Side chains at the interface of a minibinder and a DUF2849 protein

The target, a DUF2849 domain-containing protein from an Alphaproteobacteria bacterium: MTARIITANRLDTGIVVYLNQLFDWSTEISAARVITEDSEVEDVLKIVDRAKIGENVVGVYAIDVDDTDEIDVPVPLRFRERIRVNGPTVSPHHVTPHHA

The starting binder, 83 residues long: QSLKEFEKLFEKHFKKELFFALKLLKIVGGDISEELEQLIKDYEKNGAASKELREKLKKSPELKKEFEAAIDLFWDEYDKLQQ

The predicted pose of the binder on its target:
Amino acid sequence: MTARIITANRLDTGIVVYLNQLFDWSTEISAARVITEDSEVEDVLKIVDRAKIGENVVGVYAIDVDDTDEIDVPVPLRFRERIRVNGPTVSPHHVTPHHA
Amino acid sequence: QSLKEFEKLFEKHFKKELFFALKLLKIVGGDISEELEQLIKDYEKNGAASKELREKLKKSPELKKEFEAAIDLFWDEYDKLQQ
Repeated sequence: MTARIITANRLDTGIVVYLNQLFDWSTEISAARVITEDSEVEDVLKIVDRAKIGENVVGVYAIDVDDTDEIDVPVPLRFRERIRVNGPTVSPHHVTPHHA
Repeated sequence: QSLKEFEKLFEKHFKKELFFALKLLKIVGGDISEELEQLIKDYEKNGAASKELREKLKKSPELKKEFEAAIDLFWDEYDKLQQ
């Protein structure tokens, strides 16, 4: 089941973000607003372009994701977009924790 | 040499895509605007653009297009590395 989500980069920090259901930007793709209709994608892109939330980001565009029943988190179809989610090889959770 | 540095920066800051794209543009593109030079400095020193610089950048469609071109350049170069 192929759907779309909206992604951009925050202007202040340069980080990758995804448009959520509240029309806010989230760093977590799990919070992304999943859009199944092409007409809604175009409407959302116009809204972001004209709204204040669009002023805080650059490079706003839609990407194709797989939104299957087995996976609750959208999975981007293009390799580049999967790298934007997870990075190339390094997990953020491998930072040395102080939990003993 | 510049490709090795690019890979190391990307692994360290993988979610700061705009920062990497701007650094690459500076390396391969030569001349970039003074505002983008300052943005790179702000990212390096503070992790974020100053409020004053952000307000300038929000009002400039030309600078936003320069950001988008930097991101496109970044992914074009990455694709070459992957064959």

The site spans the target's strands and loop from Asn9 to Tyr18, its Gly54 to Gly59 stretch, and the helix and loop from Arg80 to Pro88. All structures and outcomes here are computed, not measured. Each mutant is made from, and compared with, the best binder so far, the incumbent.

Binder Ala48, in a loop, rests on target Asp12, while Lys64 in helix 5 has no steady partner. Can Ala48→Lys/Lys64→Arg out-bind the starting design?

Result: Yes, it is predicted to, and both substitutions stay. Lys48 only grazes the target, but Arg64 hydrogen-bonds to the backbone of target Glu55 and Val57 and lies against Val58. Its forked guanidinium suits neighboring carbonyls, which may explain the gain, though neither change is isolated.

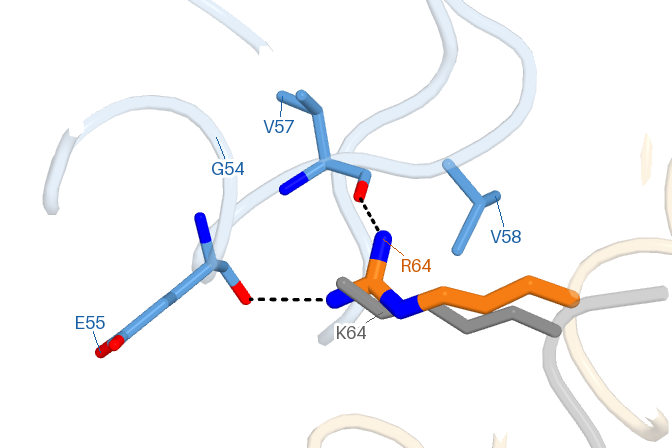
Lys64→Arg near target Glu55, Val57 and Val58, with the old side chain gray, the new one orange and the target blue. Here and below, any dashes link polar atoms that lie close in one sampled model; the text follows the consensus of the predictions, so the two can differ.

Binder Arg54 in helix 4 leans on target Asp12; His13 and Asp79 make no lasting contact. Does His13→Asn/Arg54→Gln/Asp79→Glu leave binding intact?

Result: Yes, predicted binding improves, and all three are kept. Gln54 still meets Asp12, Asn13 stays free, and the longer Glu79 reaches target Phe79. That added contact may help, but the credit cannot be divided.

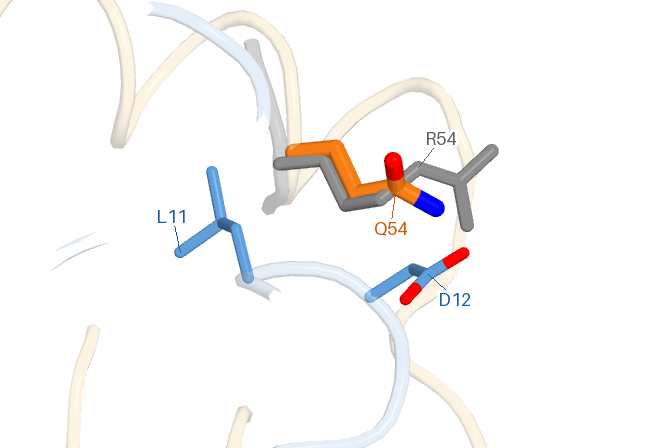
Arg54→Gln beside target Leu11 and Asp12.

Binder Phe10 in helix 1 touches target Ile83. In the binder's loops, Phe14 covers target Arg84, Asn86 and Gly87, and Ala49 shares a backbone hydrogen bond with target Asp12. Is Phe10→Tyr/Phe14→Gly/Ala49→Phe a gain, a loss or a wash?

Result: A large predicted loss, with no reliable docking arrangement. Removing the Phe14 ring is a plausible cause, though three changes are mixed.

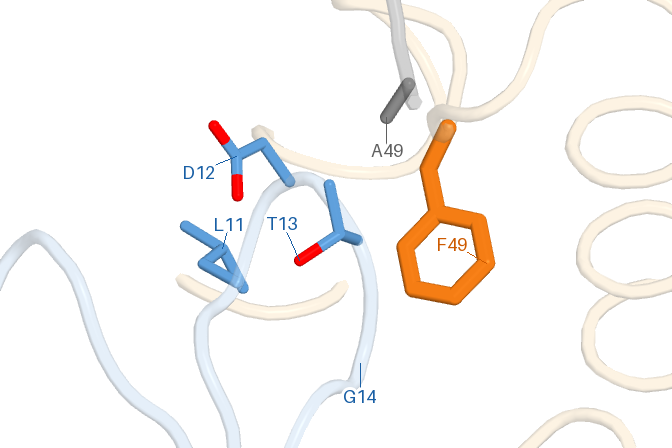
Ala49→Phe near target Leu11 to Gly14.

Binder Tyr43 in helix 3 lies along target Asp12 to Gly14 and hydrogen-bonds to the backbone of Leu11 and Gly14. How does Tyr43→Phe alter the interaction?

Result: The modelled interaction is diminished. Phe43 retains only contact with target Thr13, suggesting that the hydroxyl helps seat the ring against the loop in this incumbent.

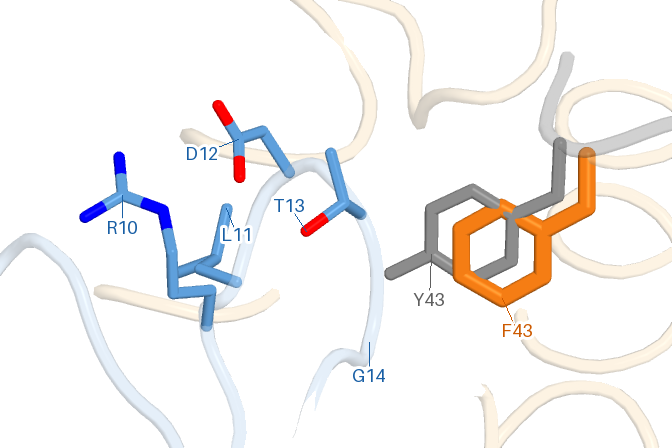
Tyr43→Phe against target Arg10 to Gly14.

The binder's loop residue Lys15 pairs backbones with target Val16 and hydrogen-bonds to the backbone of Thr27, Arg84 and Val85. Binder Ala49 holds target Asp12, and Ile71 in helix 5 brushes target Asn9 and Arg80. Can Lys15→Gly/Ala49→Phe/Ile71→Lys beat the incumbent?

Result: No, it is predicted to fall far short, and its placement is uncertain. Glycine gives up the side-chain hydrogen bonds and may loosen the loop, while Lys71 could clash with the charge of nearby target arginines.

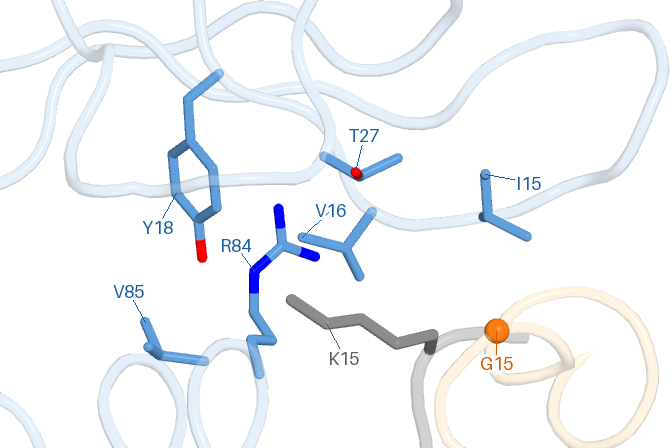
Lys15→Gly, laid onto the earlier pose, near target Val16, Thr27, Arg84 and Val85.

Binder Gln54 meets target Asp12, and Phe67 in helix 5 contacts target Leu11 and Val58. Does Gln54→Trp/Phe67→Tyr preserve binding?

Result: No, it impairs predicted binding. Trp54 spreads over target Leu11, Asp12 and Asn56, and Tyr67 keeps the old partners. The contacts do not explain the loss; extra bulk or a hydroxyl beside nonpolar residues might.

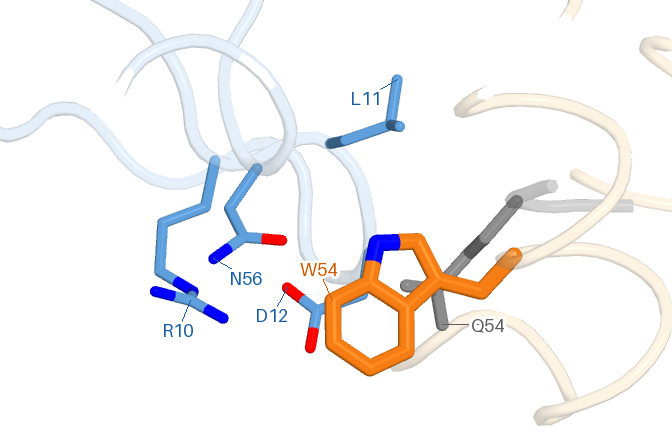
Gln54→Trp near target Leu11, Asp12 and Asn56.

Binder Phe10 sits on target Ile83, and Tyr43 grips the target's Leu11 to Gly14 loop. Gain, loss or wash for Phe10→Trp/Tyr43→His?

Result: A predicted loss. Trp10 adds target Pro88, but His43 scarcely reaches Thr13, and binder Lys15 loses two hydrogen bonds. The shorter histidine may be unable to span the gap to the target's backbone.

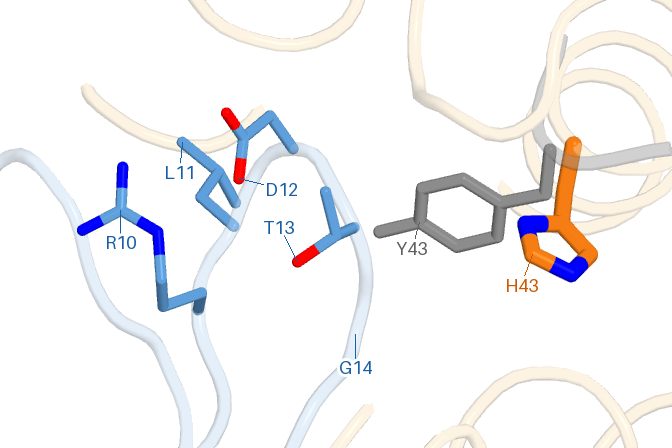
Tyr43→His beside target Arg10 to Gly14.

Binder Phe14 covers target Arg84, Asn86 and Gly87, while Arg64 binds the backbone of target Glu55 and Val57. What does Phe14→Tyr/Arg64→Lys do to the interaction?

Result: It leaves predicted binding about the same, and the incumbent stands. Tyr14 lies over target Asn86 to Pro88, and Lys64 has no steady contact. Either ring seems acceptable at 14, and Arg64's bonds look dispensable unless the two changes offset each other.

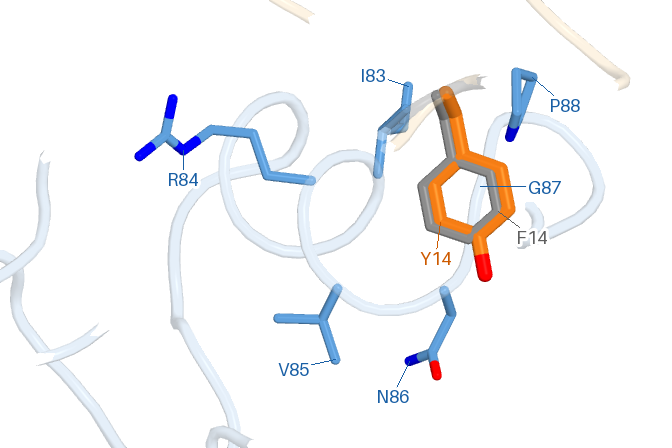
Phe14→Tyr along target Ile83 to Pro88.

Binder Phe10 rests against target Ile83. Can Phe10→Tyr alone out-bind the incumbent?

Result: Yes, by a large predicted margin, and it becomes the incumbent. Tyr10 touches both Ile83 and Pro88. Aromatic rings stack well on proline, but Trp10 reached it too, and no new hydrogen bond appears, so the size of the gain is unexplained. The earlier Tyr10 mutant evidently suffered from its companion substitutions.

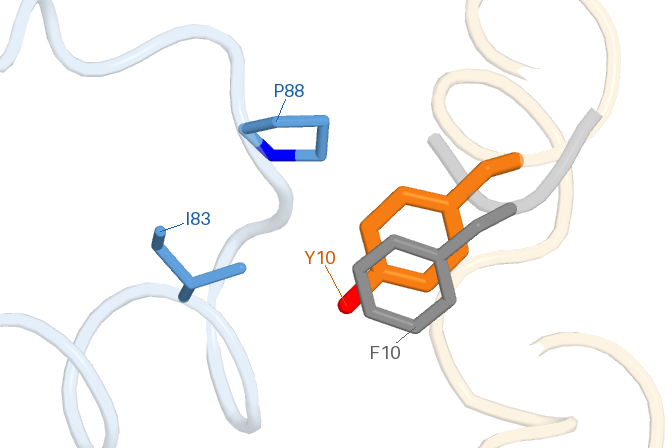
Phe10→Tyr beside target Ile83 and Pro88.

Binder Phe14 now spans target Arg84 to Pro88, and Tyr43 touches target Thr13 and bonds to the Gly14 backbone. Does binding survive Phe14→Gly/Tyr43→Phe?

Result: No, the prediction is far weaker. Gly14 of the binder only skims target Ile15, and Phe43 skims Thr13. Losing the ring's broad cover probably matters most.

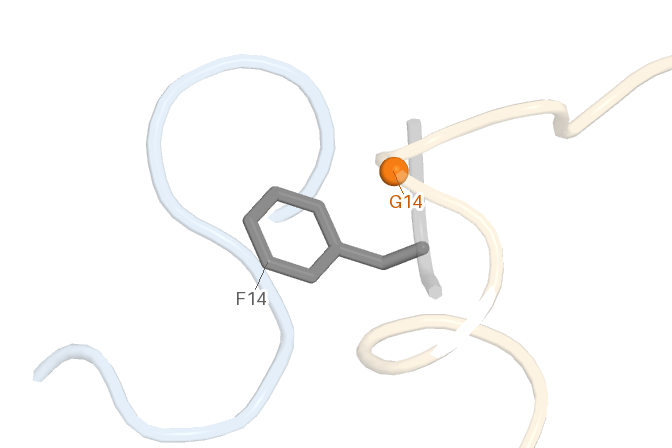
Phe14→Gly, with the old binder laid onto the new pose and no target residue close enough to draw.

Binder Glu11 in helix 1 touches target Pro88, and Glu68 in helix 5 touches target Val58 and Gly59. Binder Glu17 in helix 2 contacts target Val16, hydrogen-bonds to Asn9 and forms a salt bridge with Arg84. Is Glu11→Asp/Glu17→Gly/Glu68→Pro a gain, a loss or a wash?

Result: A large predicted loss, without a trustworthy model of the complex. Glycine cannot make the salt bridge and proline tends to break helices, so either could be responsible.

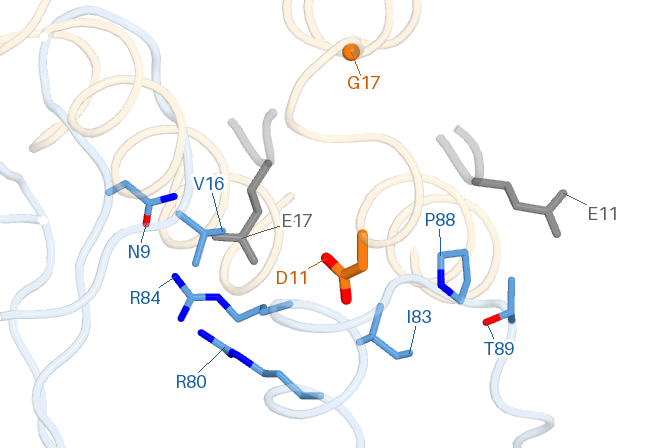
Glu17→Gly and Glu11→Asp, laid onto the earlier pose, near target Asn9, Val16, Arg84 and Pro88.

Binder Tyr43 engages target Thr13 and Gly14, while Gln82 near the end of helix 5 has no regular partner. How does Tyr43→Phe/Gln82→Ser change the interaction?

Result: It is essentially unaltered in the prediction, and neither change is kept. Phe43 stays on Thr13, and Ser82 grazes target Phe79. The hydroxyl may matter less now that Tyr43 makes one hydrogen bond rather than two, though Ser82 could mask a cost.

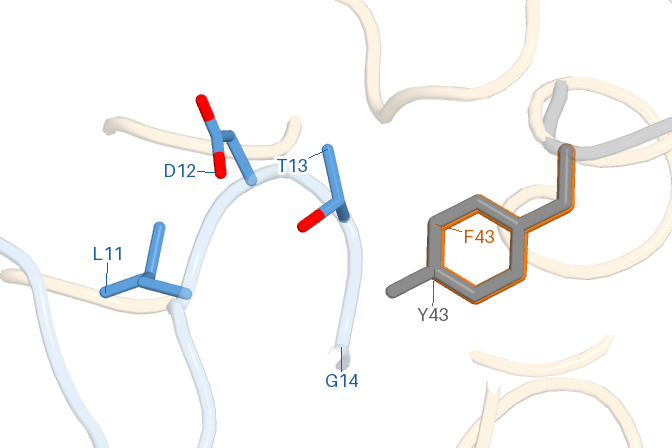
Tyr43→Phe next to target Leu11 to Gly14.

Binder Ala49 touches target Asp12 and bonds to it backbone to backbone. Can Ala49→Phe outdo the incumbent?

Result: No, it is a predicted tie, so alanine stays. Phe49 keeps the bond, which needs no particular side chain, and settles on target Thr13. It was probably not the main problem in the earlier mutants carrying it.

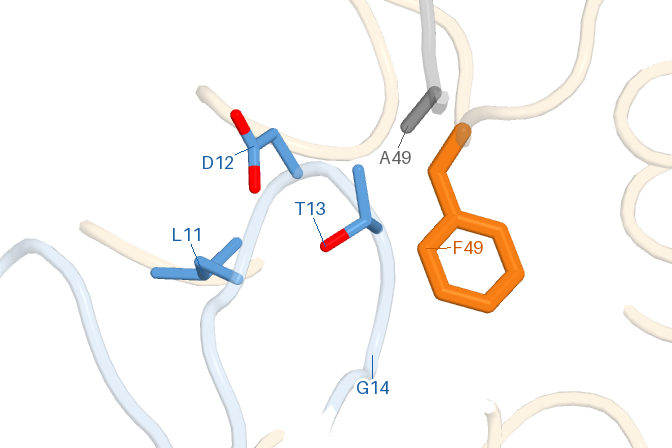
Ala49→Phe beside target Asp12 and Thr13.

Binder Lys15 bonds to the backbone of target Val16, Thr27 and Arg84, while its loop neighbor Lys16 brushes target Gly14 and Ile15. Does Lys15→Gly/Lys16→Ser leave binding intact?

Result: No, predicted binding drops sharply. Ser16 finds the backbone of target Thr13, but Gly15 loses all of lysine's bonds, and binder Phe14 slips off target Arg84 and Val85. Lys15 appears to hold this loop in register.

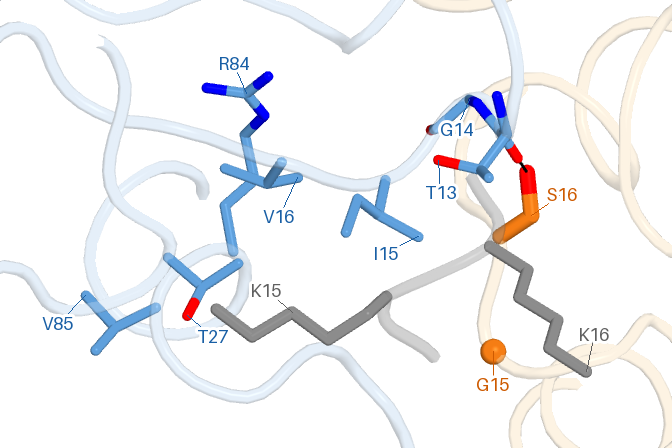
Lys15→Gly and Lys16→Ser near target Thr13 to Val16, Thr27 and Arg84.

Binder Phe14 covers target Arg84 to Pro88, and Ile71 lightly touches target Asn9 and Arg80. Gain, loss or wash for Phe14→Gly/Ile71→Lys?

Result: A large predicted loss. Position 14 loses its contacts. Lys71 hydrogen-bonds to target Asn9 and the Gly59 backbone, but brings positive charge close to Arg84. Both the missing ring and repulsion may contribute.

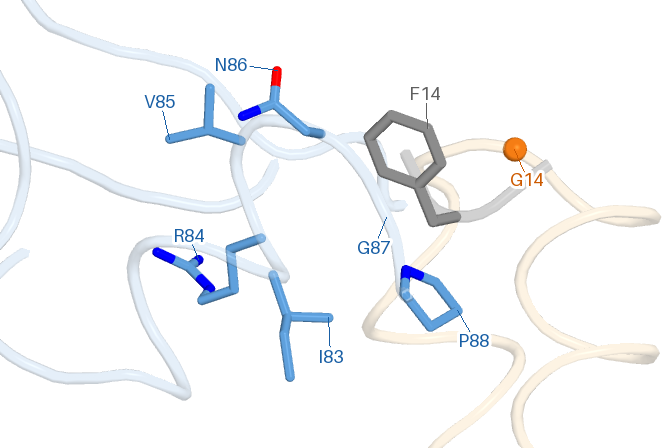
Phe14→Gly along target Ile83 to Pro88.

Binder Gln54 lies on target Leu11 and Asp12, and Phe67 on target Asn9 and Val58. How does Gln54→Leu/Phe67→Val affect the interaction?

Result: The modelled interaction is enhanced, and both substitutions carry forward. Leu54 keeps both partners, Val67 touches only Val58, and binder Tyr43 regains its bond to the target Leu11 backbone. Leucine's nonpolar surface suits Leu11, and the smaller valine may ease the fit, but their effects are not separated.

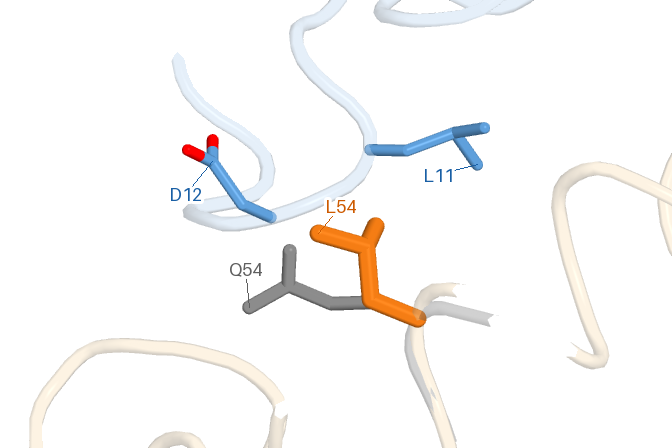
Gln54→Leu against target Leu11 and Asp12.

Binder Leu54 contacts target Leu11 and Asp12, and Ile71 now rests on target Asn9. Can Leu54→Trp/Ile71→Glu out-bind the incumbent?

Result: No, it is predicted to fall far short. Trp54 keeps the same partners, Glu71 only grazes target Asn9 and Arg84 without forming a salt bridge, and binder Lys58 lets go of target Asn56. Crowding at 54 or a poorly paired charge at 71 could be the cause.

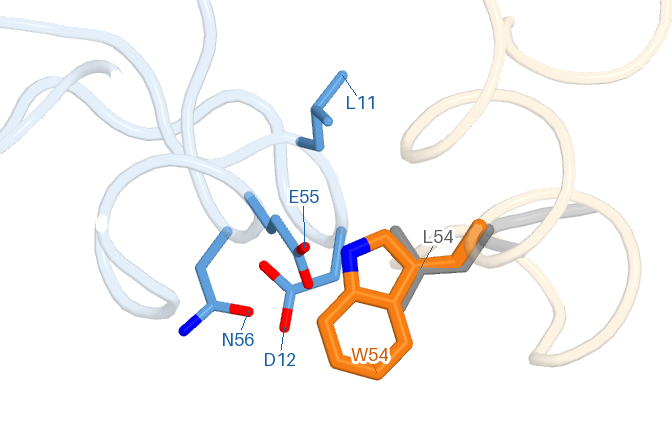
Leu54→Trp near target Leu11, Asp12, Glu55 and Asn56.

The best design overall carries Phe10→Tyr/His13→Asn/Ala48→Lys/Arg54→Leu/Lys64→Arg/Phe67→Val/Asp79→Glu. It is predicted to bind far better than the start, with a confidently modelled interface.

Its sequence: QSLKEFEKLYEKNFKKELFFALKLLKIVGGDISEELEQLIKDYEKNGKASKELLEKLKKSPELRKEVEAAIDLFWDEYEKLQQ

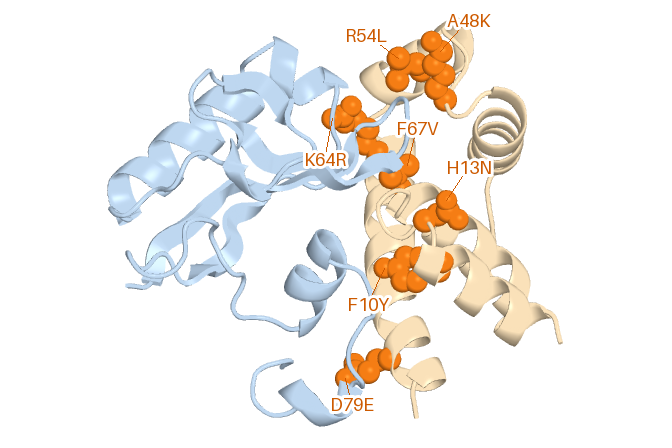
The final complex, with the target pale blue, the binder pale orange and side chains that differ from the start as orange spheres.

What does this target want from a binder? The predictions favor aromatic cover over target Ile83 to Pro88: tyrosine at binder position 10, the clearest single gain, and phenylalanine or perhaps tyrosine at 14. They favor keeping binder Lys15 for its bonds to the target backbone and Glu17 for target Asn9 and Arg84. Binder Trp75 on target Arg80, Ile83 and Arg84, and Leu18 on target Gly14, also carry contacts but are never varied.

Around target Leu11 and Val58, they favor moderate nonpolar side chains, binder Leu54 and Val67. Tyrosine is the safest choice at 43, though its hydroxyl does not always seem needed. Position 49 accepts alanine or phenylalanine, and Arg64 adds hydrogen bonds of uncertain value.

The predictions disfavor mutants with glycine at binder positions 14, 15 or 17, histidine at 43, tryptophan at 54, proline at 68 or a charge at 71. Each appears only alongside other substitutions, so the warnings are strongest where losses recur, above all for glycine at 14 and 15.